Side-chain recognition between a minibinder and a Bursaphelenchus phospholipase A(2)

The starting design was a 64-residue minibinder with three helices, set against a largely helical face of phospholipase A(2) from Bursaphelenchus. All structures and binding outcomes described here were computed, and none was measured.

Target sequence: MQVSTLLLLVILIYESYGQIIQNGLLSPNDATFQDPNQWSCGSDPTNSVWAGRAIAYACEPALTNVNNCCRSHDDCYRQQTGRAACDDTFCNCMKTSMSVCKSLKSLLIMNAFCDIVRTQGGLSYIQG

Starting binder sequence: MNFEKLSDQEAKELAFDKYKKGMSPRFAAEIIAALMLSDDQDLEVYERRSRDILEYVLEEKRKQ

Predicted starting complex, target first:
């Protein structure tokens, strides 16, 4: 391996890691979970705080990735391209995100989030 | 809050409070039962708690 090639790889990894840390980390507190610019999970401020508290308690390392799952799911519903596909993508996203904690609690929380969109997302989907 | 220390009755009342604030009964039951679960408890404990909480919330809803 050439020295310049290794240096470029280290620089790219460092820049990606630094950007992820700066831009993606969420403070696990109620102010964050009440702010729709920071936290996208939940249909209203009360449900949003409880969704955030649940993820933070069960698997804090997944918090940013779960938020991205929720944001993408909201975007998917707005596009009106098919609710089942949106929900399947969300459930896979949640499974991947929560798997970092490798606990029964985190698995059950992931299943609850997936279950709620599949059973109760119809009104949210229609409204876009 | 330490969810693993909630009594069954406290969990039921918390779930009903969340239902009154707009959370579906099933989601409230599943989330609270999962949060209550300690590392030495298994899926059968979770399923019993989730079922018991859901039944409580649905019964209290019928009284409305």

The binder's N-terminal loop lay against target Tyr57 and Lys105, while its first helix and the following loop covered target Trp50 and Thr46. Its second helix ran across target Ala54, Tyr57, Leu108, Ile109, Ala112, Phe113 and Ile116, and its third touched target Leu108. A script chose swaps in the binder, and each variant was compared with the baseline, the best design up to that point.

1. For p.Glu30Lys with p.Asp39Glu, the predicted binding verdict was favorable. In the second helix, Glu30 had placed a negative charge near target Asp115. Lys30 formed a salt bridge with that residue and rested against target Ala112, and binder Arg26 also gained a bridge to Asp115. Loop position 39 made no lasting contact in either form. Relief of charge repulsion was the likely explanation, although neither swap was tested alone. Both were carried into the baseline.

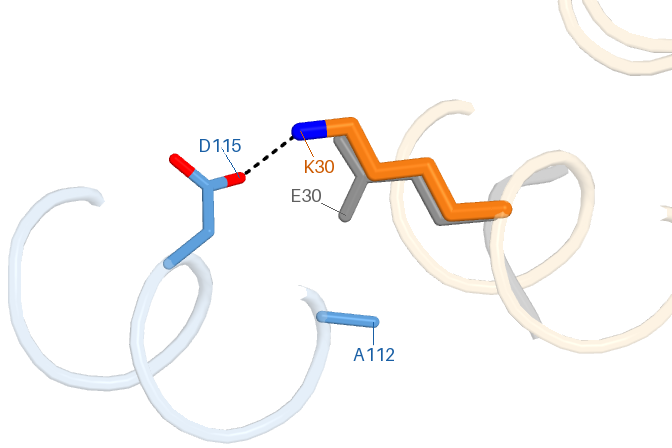
The p.Glu30Lys swap, with the old side chain in gray, the new one in orange, and target Ala112 and Asp115 in blue. In every panel, a dashed line is a polar contact in that particular model; the text goes by what most predictions agree on, which may be fewer bonds.

2. In simulations of the complex, the variant with p.Phe3Leu and p.Leu35Trp bound far less favorably than the baseline. Loop residue Phe3 had touched target Trp50 and Tyr57, whereas Leu3 only grazed Tyr57. In the second helix, Trp35 reached target Trp50 and Arg53 but gave up leucine's contact with target Ile109 and its backbone hydrogen bond to target Lys105. Shrinking one side chain and enlarging the other probably spoiled the fit around Tyr57. Neither swap was kept.

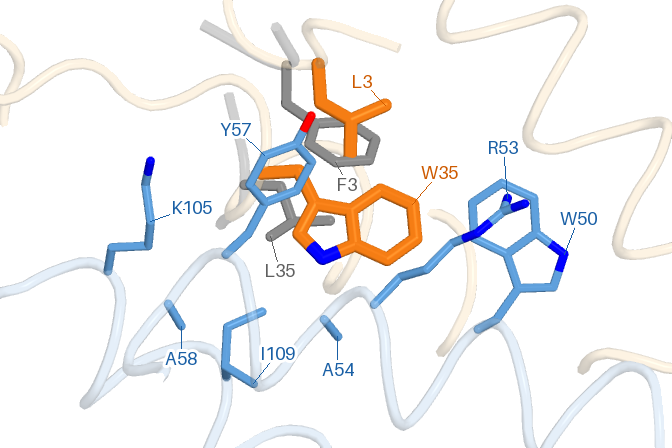
The p.Leu35Trp and p.Phe3Leu swaps, with target residues including Trp50, Arg53, Tyr57 and Ile109.

3. The modelled grip of the p.Ser24Ile variant loosened. Ser24, in the loop before the second helix, had brushed target Ile116 and Gln120, and isoleucine settled against Gln120. That added contact did not explain the decline, though a branched, nonpolar residue may have suited this polar edge poorly. Serine stayed.

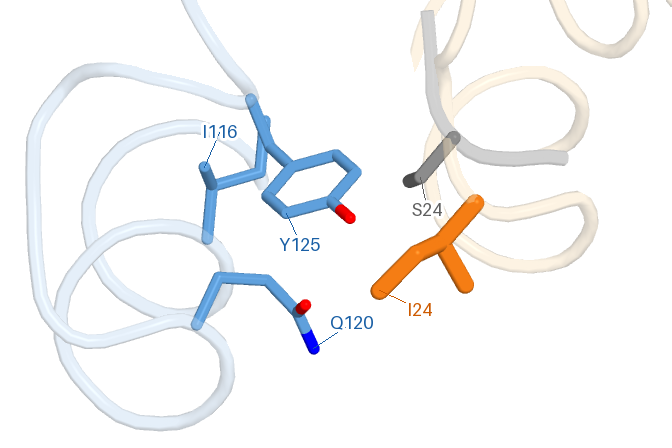
The p.Ser24Ile swap near target Ile116, Gln120 and Tyr125.

4. With p.Leu35Met in place, the binder was predicted to bind the target worse. Methionine still touched target Ala54 and Tyr57 but lost target Ile109 and the backbone hydrogen bond to target Lys105. Its flexible, unbranched chain may have filled the space less completely in this background. The baseline was unchanged.

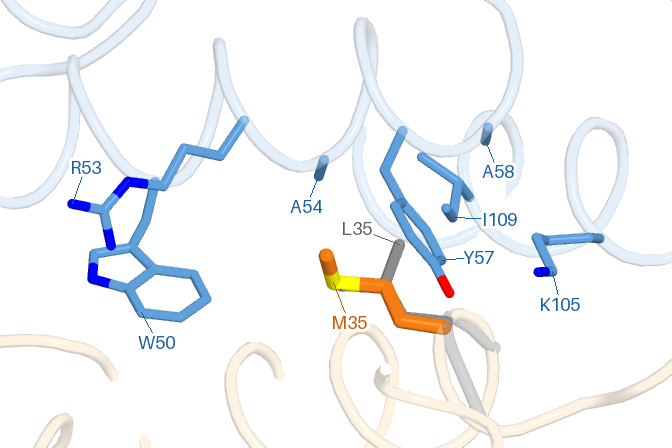
The p.Leu35Met swap among target Ala54, Tyr57, Lys105 and Ile109.

5. Predicted binding under p.Lys18Met was improved. Both side chains extended from the first helix to target Trp50, but methionine offered the indole ring an uncharged partner, plausibly avoiding the cost of partly burying a charge. Binder Lys21 gained a backbone hydrogen bond to target Thr46, and binder Ile31 exchanged target Ile109 and Ala112 for Ala54. Met18 joined the baseline.

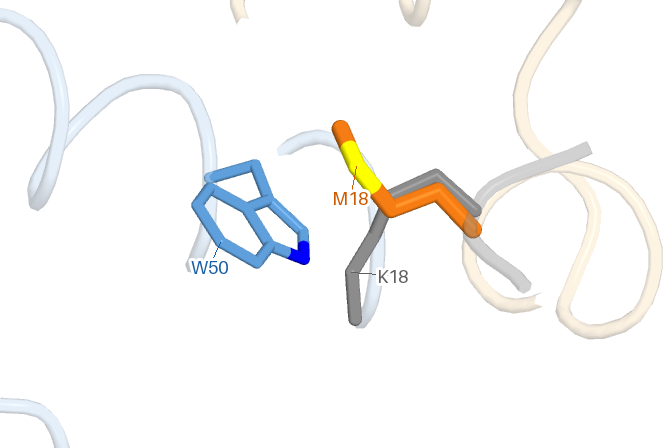
The p.Lys18Met swap beside target Trp50.

6. For p.Asn2Asp with p.Met18Leu, the computed verdict was neutral. Asp2 preserved the N-terminal loop's hydrogen bond to target Tyr57, and Leu18 remained against target Trp50. Binder Ile31 regained target Ile109 and Ala112, while binder Ile32 left Trp50. The result suggested that position 18 favored nonpolar character more than methionine specifically. Neither swap was adopted.

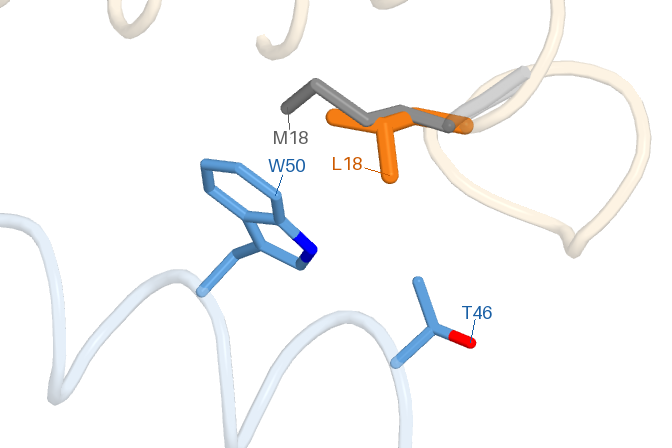
The p.Met18Leu swap with target Thr46 and Trp50.

7. In simulation, the p.Lys30Leu variant bound about as favorably as the baseline. In this baseline, Lys30 touched target Ala112 without a persistent salt bridge, and leucine lay against both Ala112 and target Asp115. A positive charge therefore seemed optional here, which suggested that the first variant had benefited mainly from removing the acid. Lysine stayed.

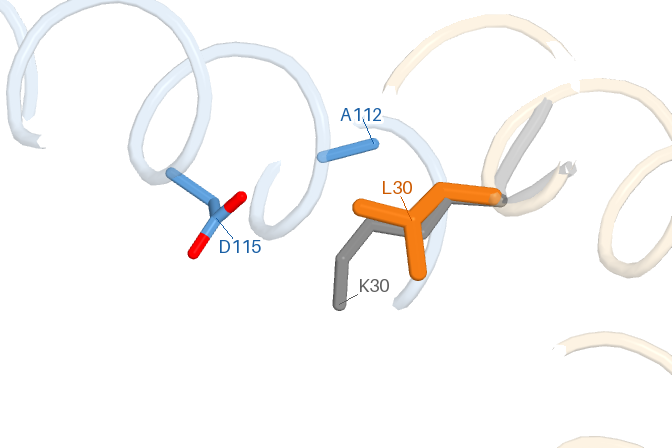
The p.Lys30Leu swap next to target Ala112 and Asp115.

8. The predicted grip of the p.Glu4Tyr variant weakened. Glu4, in the N-terminal loop, had formed a salt bridge with target Lys105, whereas tyrosine found no lasting partner. Hydrogen bonds from binder Asn2 to target Tyr57 and from the backbone of binder Leu35 to Lys105 also disappeared, and binder Met1 gained contacts with target Leu25 and Tyr57. The charge pair had probably helped position the loop. The swap was discarded.

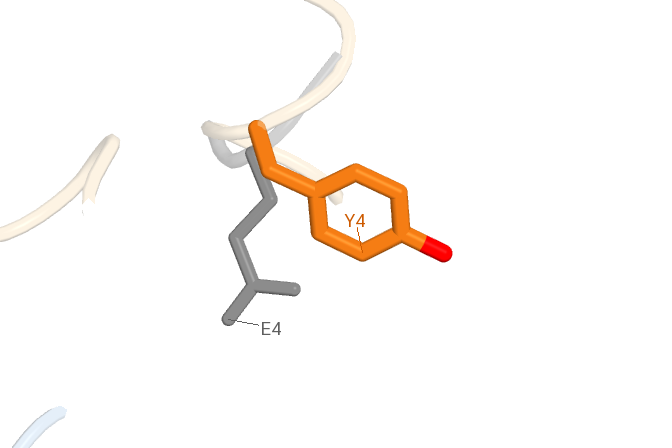
The p.Glu4Tyr swap, with the old binder laid onto the new pose and no target residue close enough to draw.

9. Carrying p.Phe3Leu alone, the binder was expected to bind worse. Phe3 had touched target Trp50 and Tyr57 and made a backbone hydrogen bond to the latter. Leucine lost all of this and met target Leu25 instead. New contacts from the binder's first helix to target Ile21 did not compensate, suggesting that the aromatic patch called for a broad, flat ring. Phenylalanine stayed.

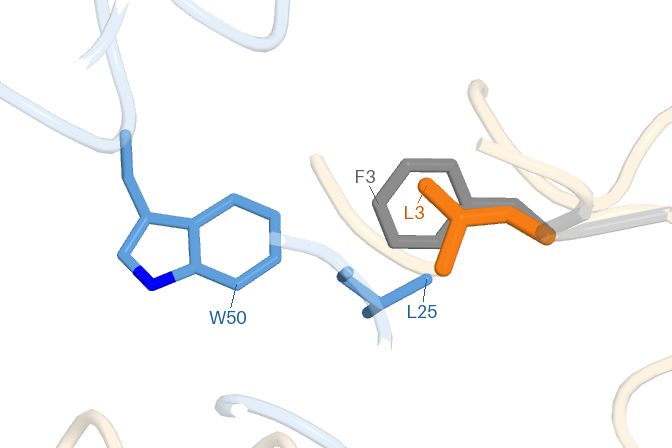
The p.Phe3Leu swap with target Leu25 and Trp50, the old binder laid onto the new pose.

10. Computed binding under p.Leu43Met was essentially preserved. From the third helix, Leu43 had only skimmed target Leu104 and Leu108, while methionine made fuller contact with Leu108. This position appeared too peripheral for the difference to matter, and the swap was not kept.

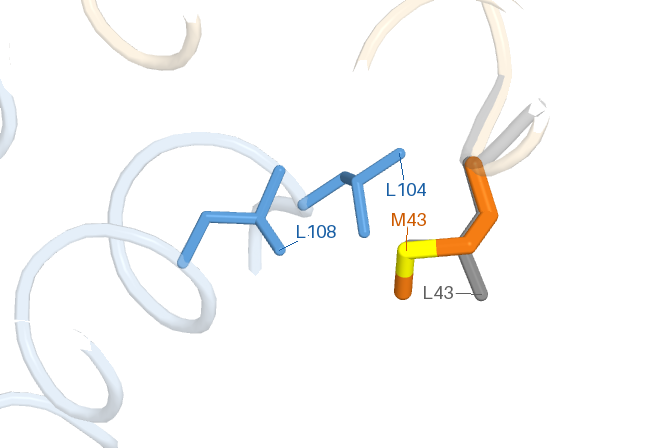
The p.Leu43Met swap near target Leu104 and Leu108.

11. For p.Arg26Ala with p.Tyr46Lys, the predicted verdict was strongly unfavorable. Arg26 in the second helix had paired with target Asp115, and Tyr46 in the third had leaned on target Leu108. Alanine could not form that salt bridge, and lysine put a charge in place of a ring facing a nonpolar residue. No reliable arrangement of the complex emerged, so new contacts could not be read, nor the swaps' effects separated. Both were dropped.

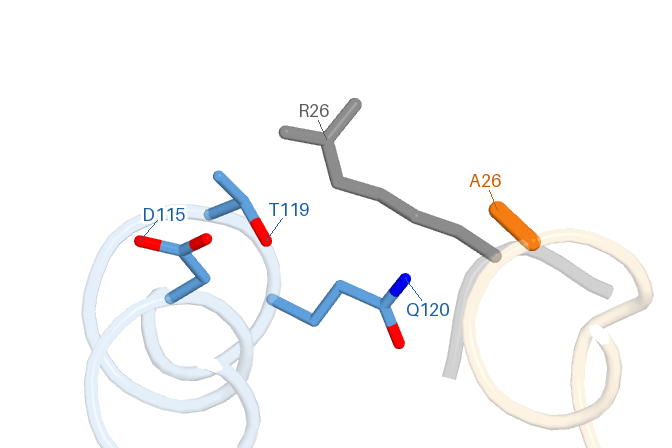
The p.Arg26Ala swap with target Asp115, Thr119 and Gln120.

12. In the simulated complex, the p.Ala34Gln variant bound much less favorably than the baseline. Like alanine, glutamine reached from the second helix to target Ile109, but binder Asn2 and Phe3 lost their hold on target Tyr57. The longer side chain probably lacked room and disturbed the seating of the binder. Alanine stayed.

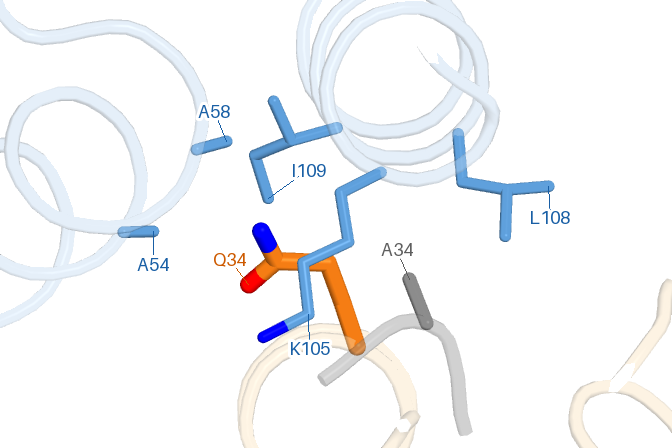
The p.Ala34Gln swap among target Ala54, Lys105, Leu108 and Ile109.

13. With p.Arg26Asn and p.Leu35Glu, the modelled grip loosened greatly. Asn26 had no lasting target partner, although binder Lys30 took over the salt bridge to target Asp115. Glu35 kept leucine's neighbors, target Ala54, Tyr57 and Ile109, so a carboxylate now occupied a nonpolar site. Stripping water from that charge was a plausible cost, though the pairing left its share uncertain. Neither swap was retained.

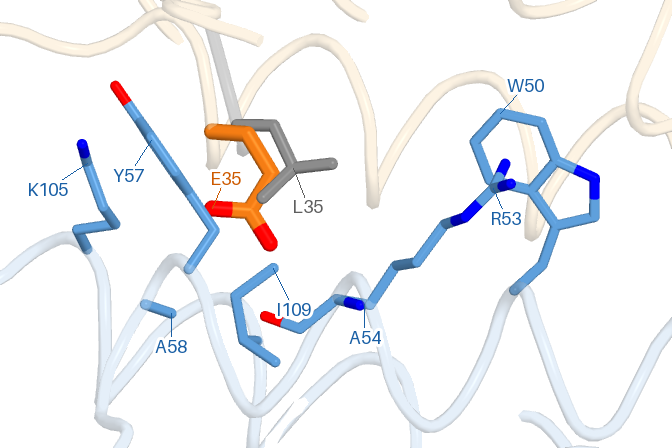
The p.Leu35Glu swap with target Ala54, Tyr57, Lys105 and Ile109.

14. Given p.Arg26Glu and p.Met36Arg, the binder was predicted to bind about the same. Glu26 exchanged the bridge to target Asp115 for a hydrogen bond with target Gln120, and binder Lys30 again paired with Asp115. Position 36, in the second helix, stayed clear of the target. Arg26 thus appeared replaceable, which pointed suspicion at the accompanying swaps in variants 11 and 13. The baseline stood.

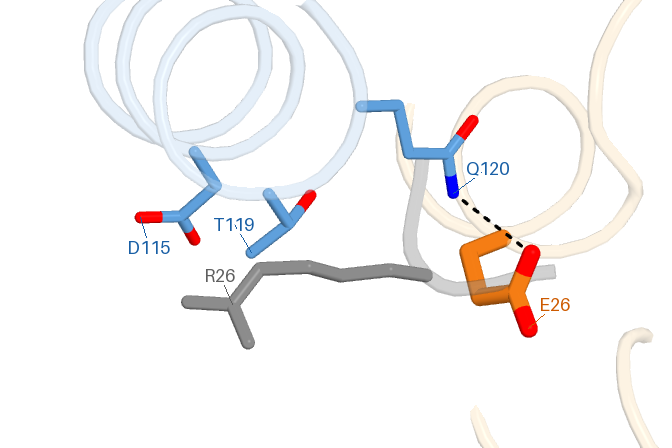
The p.Arg26Glu swap beside target Asp115, Thr119 and Gln120.

15. Predicted binding under p.Phe3Val was impaired. Valine still touched target Tyr57 but lost the backbone hydrogen bond to it and the contact with target Trp50. Nearby binder residues picked up target Tyr17, Ile21 and Leu25 to no net benefit. As with leucine, a smaller aliphatic group seemed unable to span both rings, and the swap was dropped.

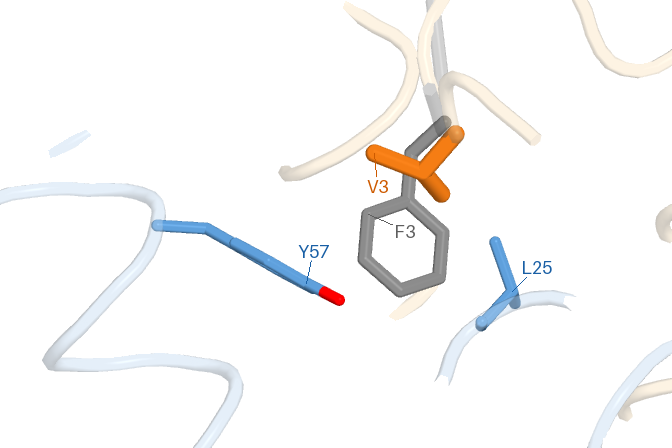
The p.Phe3Val swap with target Leu25 and Tyr57, the old binder laid onto the new pose.

16. For p.Phe27Ile with p.Leu35Glu, the computed verdict was unfavorable. Phe27, in the second helix, had covered target Ala112, Phe113 and Ile116. Isoleucine kept Ile116 but otherwise faced the polar target residues Asp115 and Gln120, while Glu35 again occupied leucine's nonpolar site. Either the lost ring or the misplaced charge could have been responsible. Neither swap was kept.

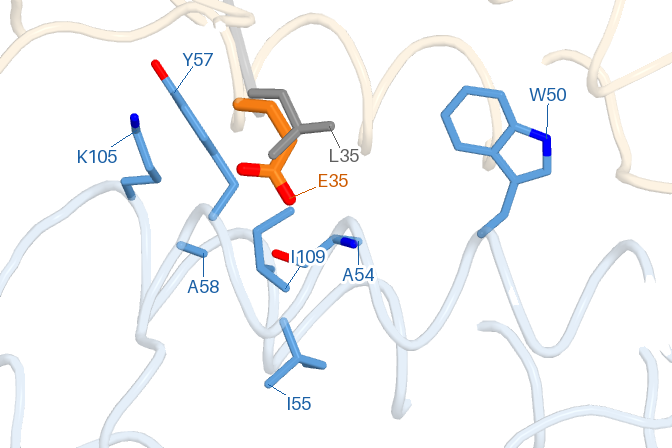
The p.Leu35Glu swap amid target Trp50, Ala54, Tyr57 and Ile109.

17. Simulated on the baseline that now held Met18, the p.Leu35Met variant bound about as favorably as that baseline. Methionine again lost target Ile109 and the backbone bond to target Lys105, but this time it reached target Trp50, and binder Ile31 picked up Ile109. Such compensation may explain the difference from variant 4. Leucine stayed.

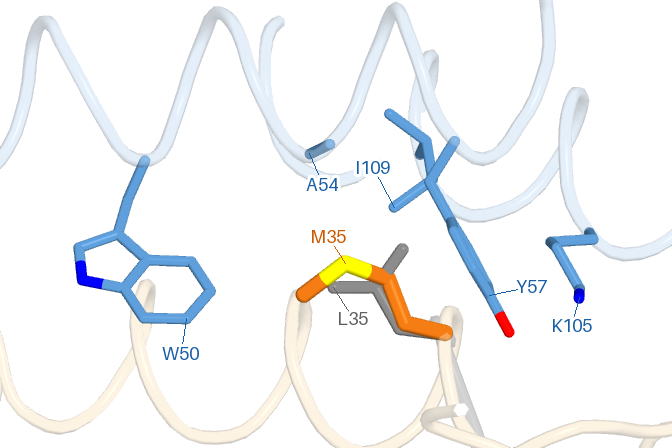
The p.Leu35Met swap with target Trp50, Ala54, Tyr57 and Ile109.

18. With p.Glu4Met and p.Ile31Tyr, the predicted grip loosened sharply. Methionine could not replace Glu4's salt bridge to target Lys105. Ile31, in the second helix, had sat against target Ala54 and Phe113, where tyrosine may have been too bulky. The modelling gave no dependable placement for this variant, so both explanations remained conjecture. Both swaps were dropped.

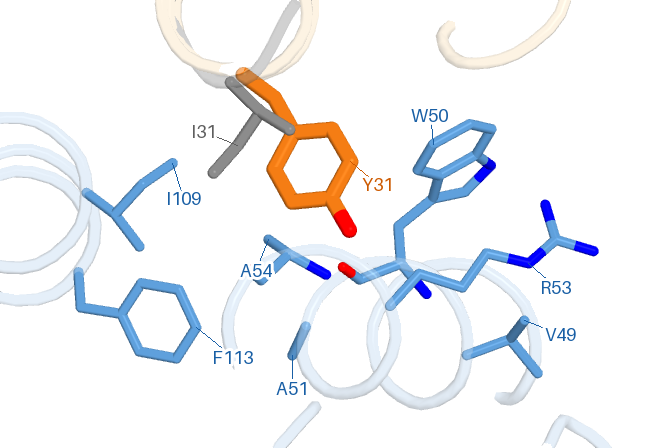
The p.Ile31Tyr swap with target residues including Trp50, Ala54, Ile109 and Phe113, the variant laid onto the earlier design's pose.

19. With p.Ala34Leu in place, the binder was expected to bind far worse. Leucine added target Lys105 and Leu108 to alanine's contact with target Ile109, yet binder Asn2 and Phe3 again came away from target Tyr57. Since polar and nonpolar replacements had the same effect, size was the likely cause. The swap was not kept.

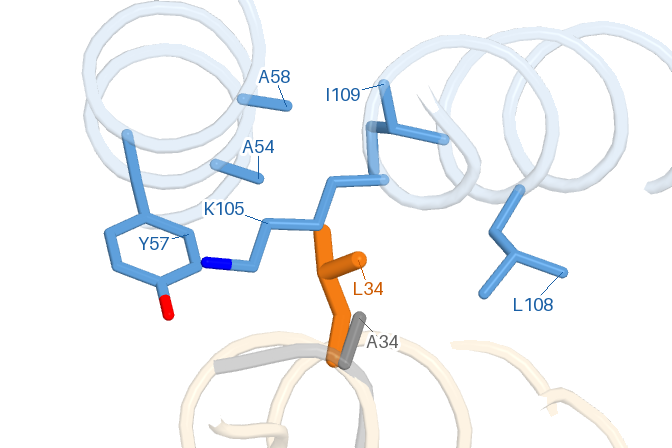
The p.Ala34Leu swap with target residues including Tyr57, Lys105, Leu108 and Ile109, the old binder laid onto the new pose.

The best design overall was variant 5, carrying p.Lys18Met, p.Glu30Lys and p.Asp39Glu. It was predicted to bind far better than the starting design, and its interface was modelled with confidence.

Final binder sequence: MNFEKLSDQEAKELAFDMYKKGMSPRFAAKIIAALMLSEDQDLEVYERRSRDILEYVLEEKRKQ

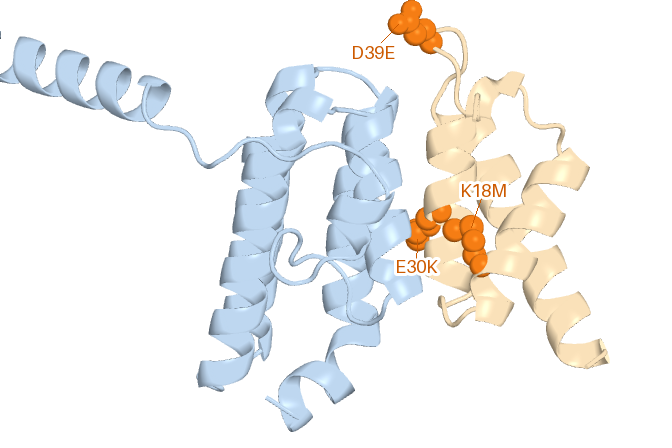
The whole final complex, with the target in pale blue, the binder in pale orange, and side chains that differ from the start as orange spheres.

Against this target, the predictions favored a closely fitted nonpolar center. Target Trp50 and Tyr57 were best served by an aromatic ring at binder position 3, with methionine or leucine at 18 against Trp50. The binder's second helix needed a small residue at 34, facing target Ile109, and a medium-sized nonpolar one at 35, where leucine was the most dependable. Binder Phe27, Ile31 and Tyr46 covered further nonpolar surface and appeared worth keeping, though they were changed only in paired swaps.

At the edges, the predictions favored an acid at binder position 4 for target Lys105, serine over isoleucine at 24, and lysine or leucine at 30 near target Asp115. Positions 26 and 43 appeared more tolerant. They weighed against bulk at 34, a smaller aliphatic residue at 3 and lysine at 18 and, on evidence from paired swaps, against an acid at 30 and a charge or large ring at 35.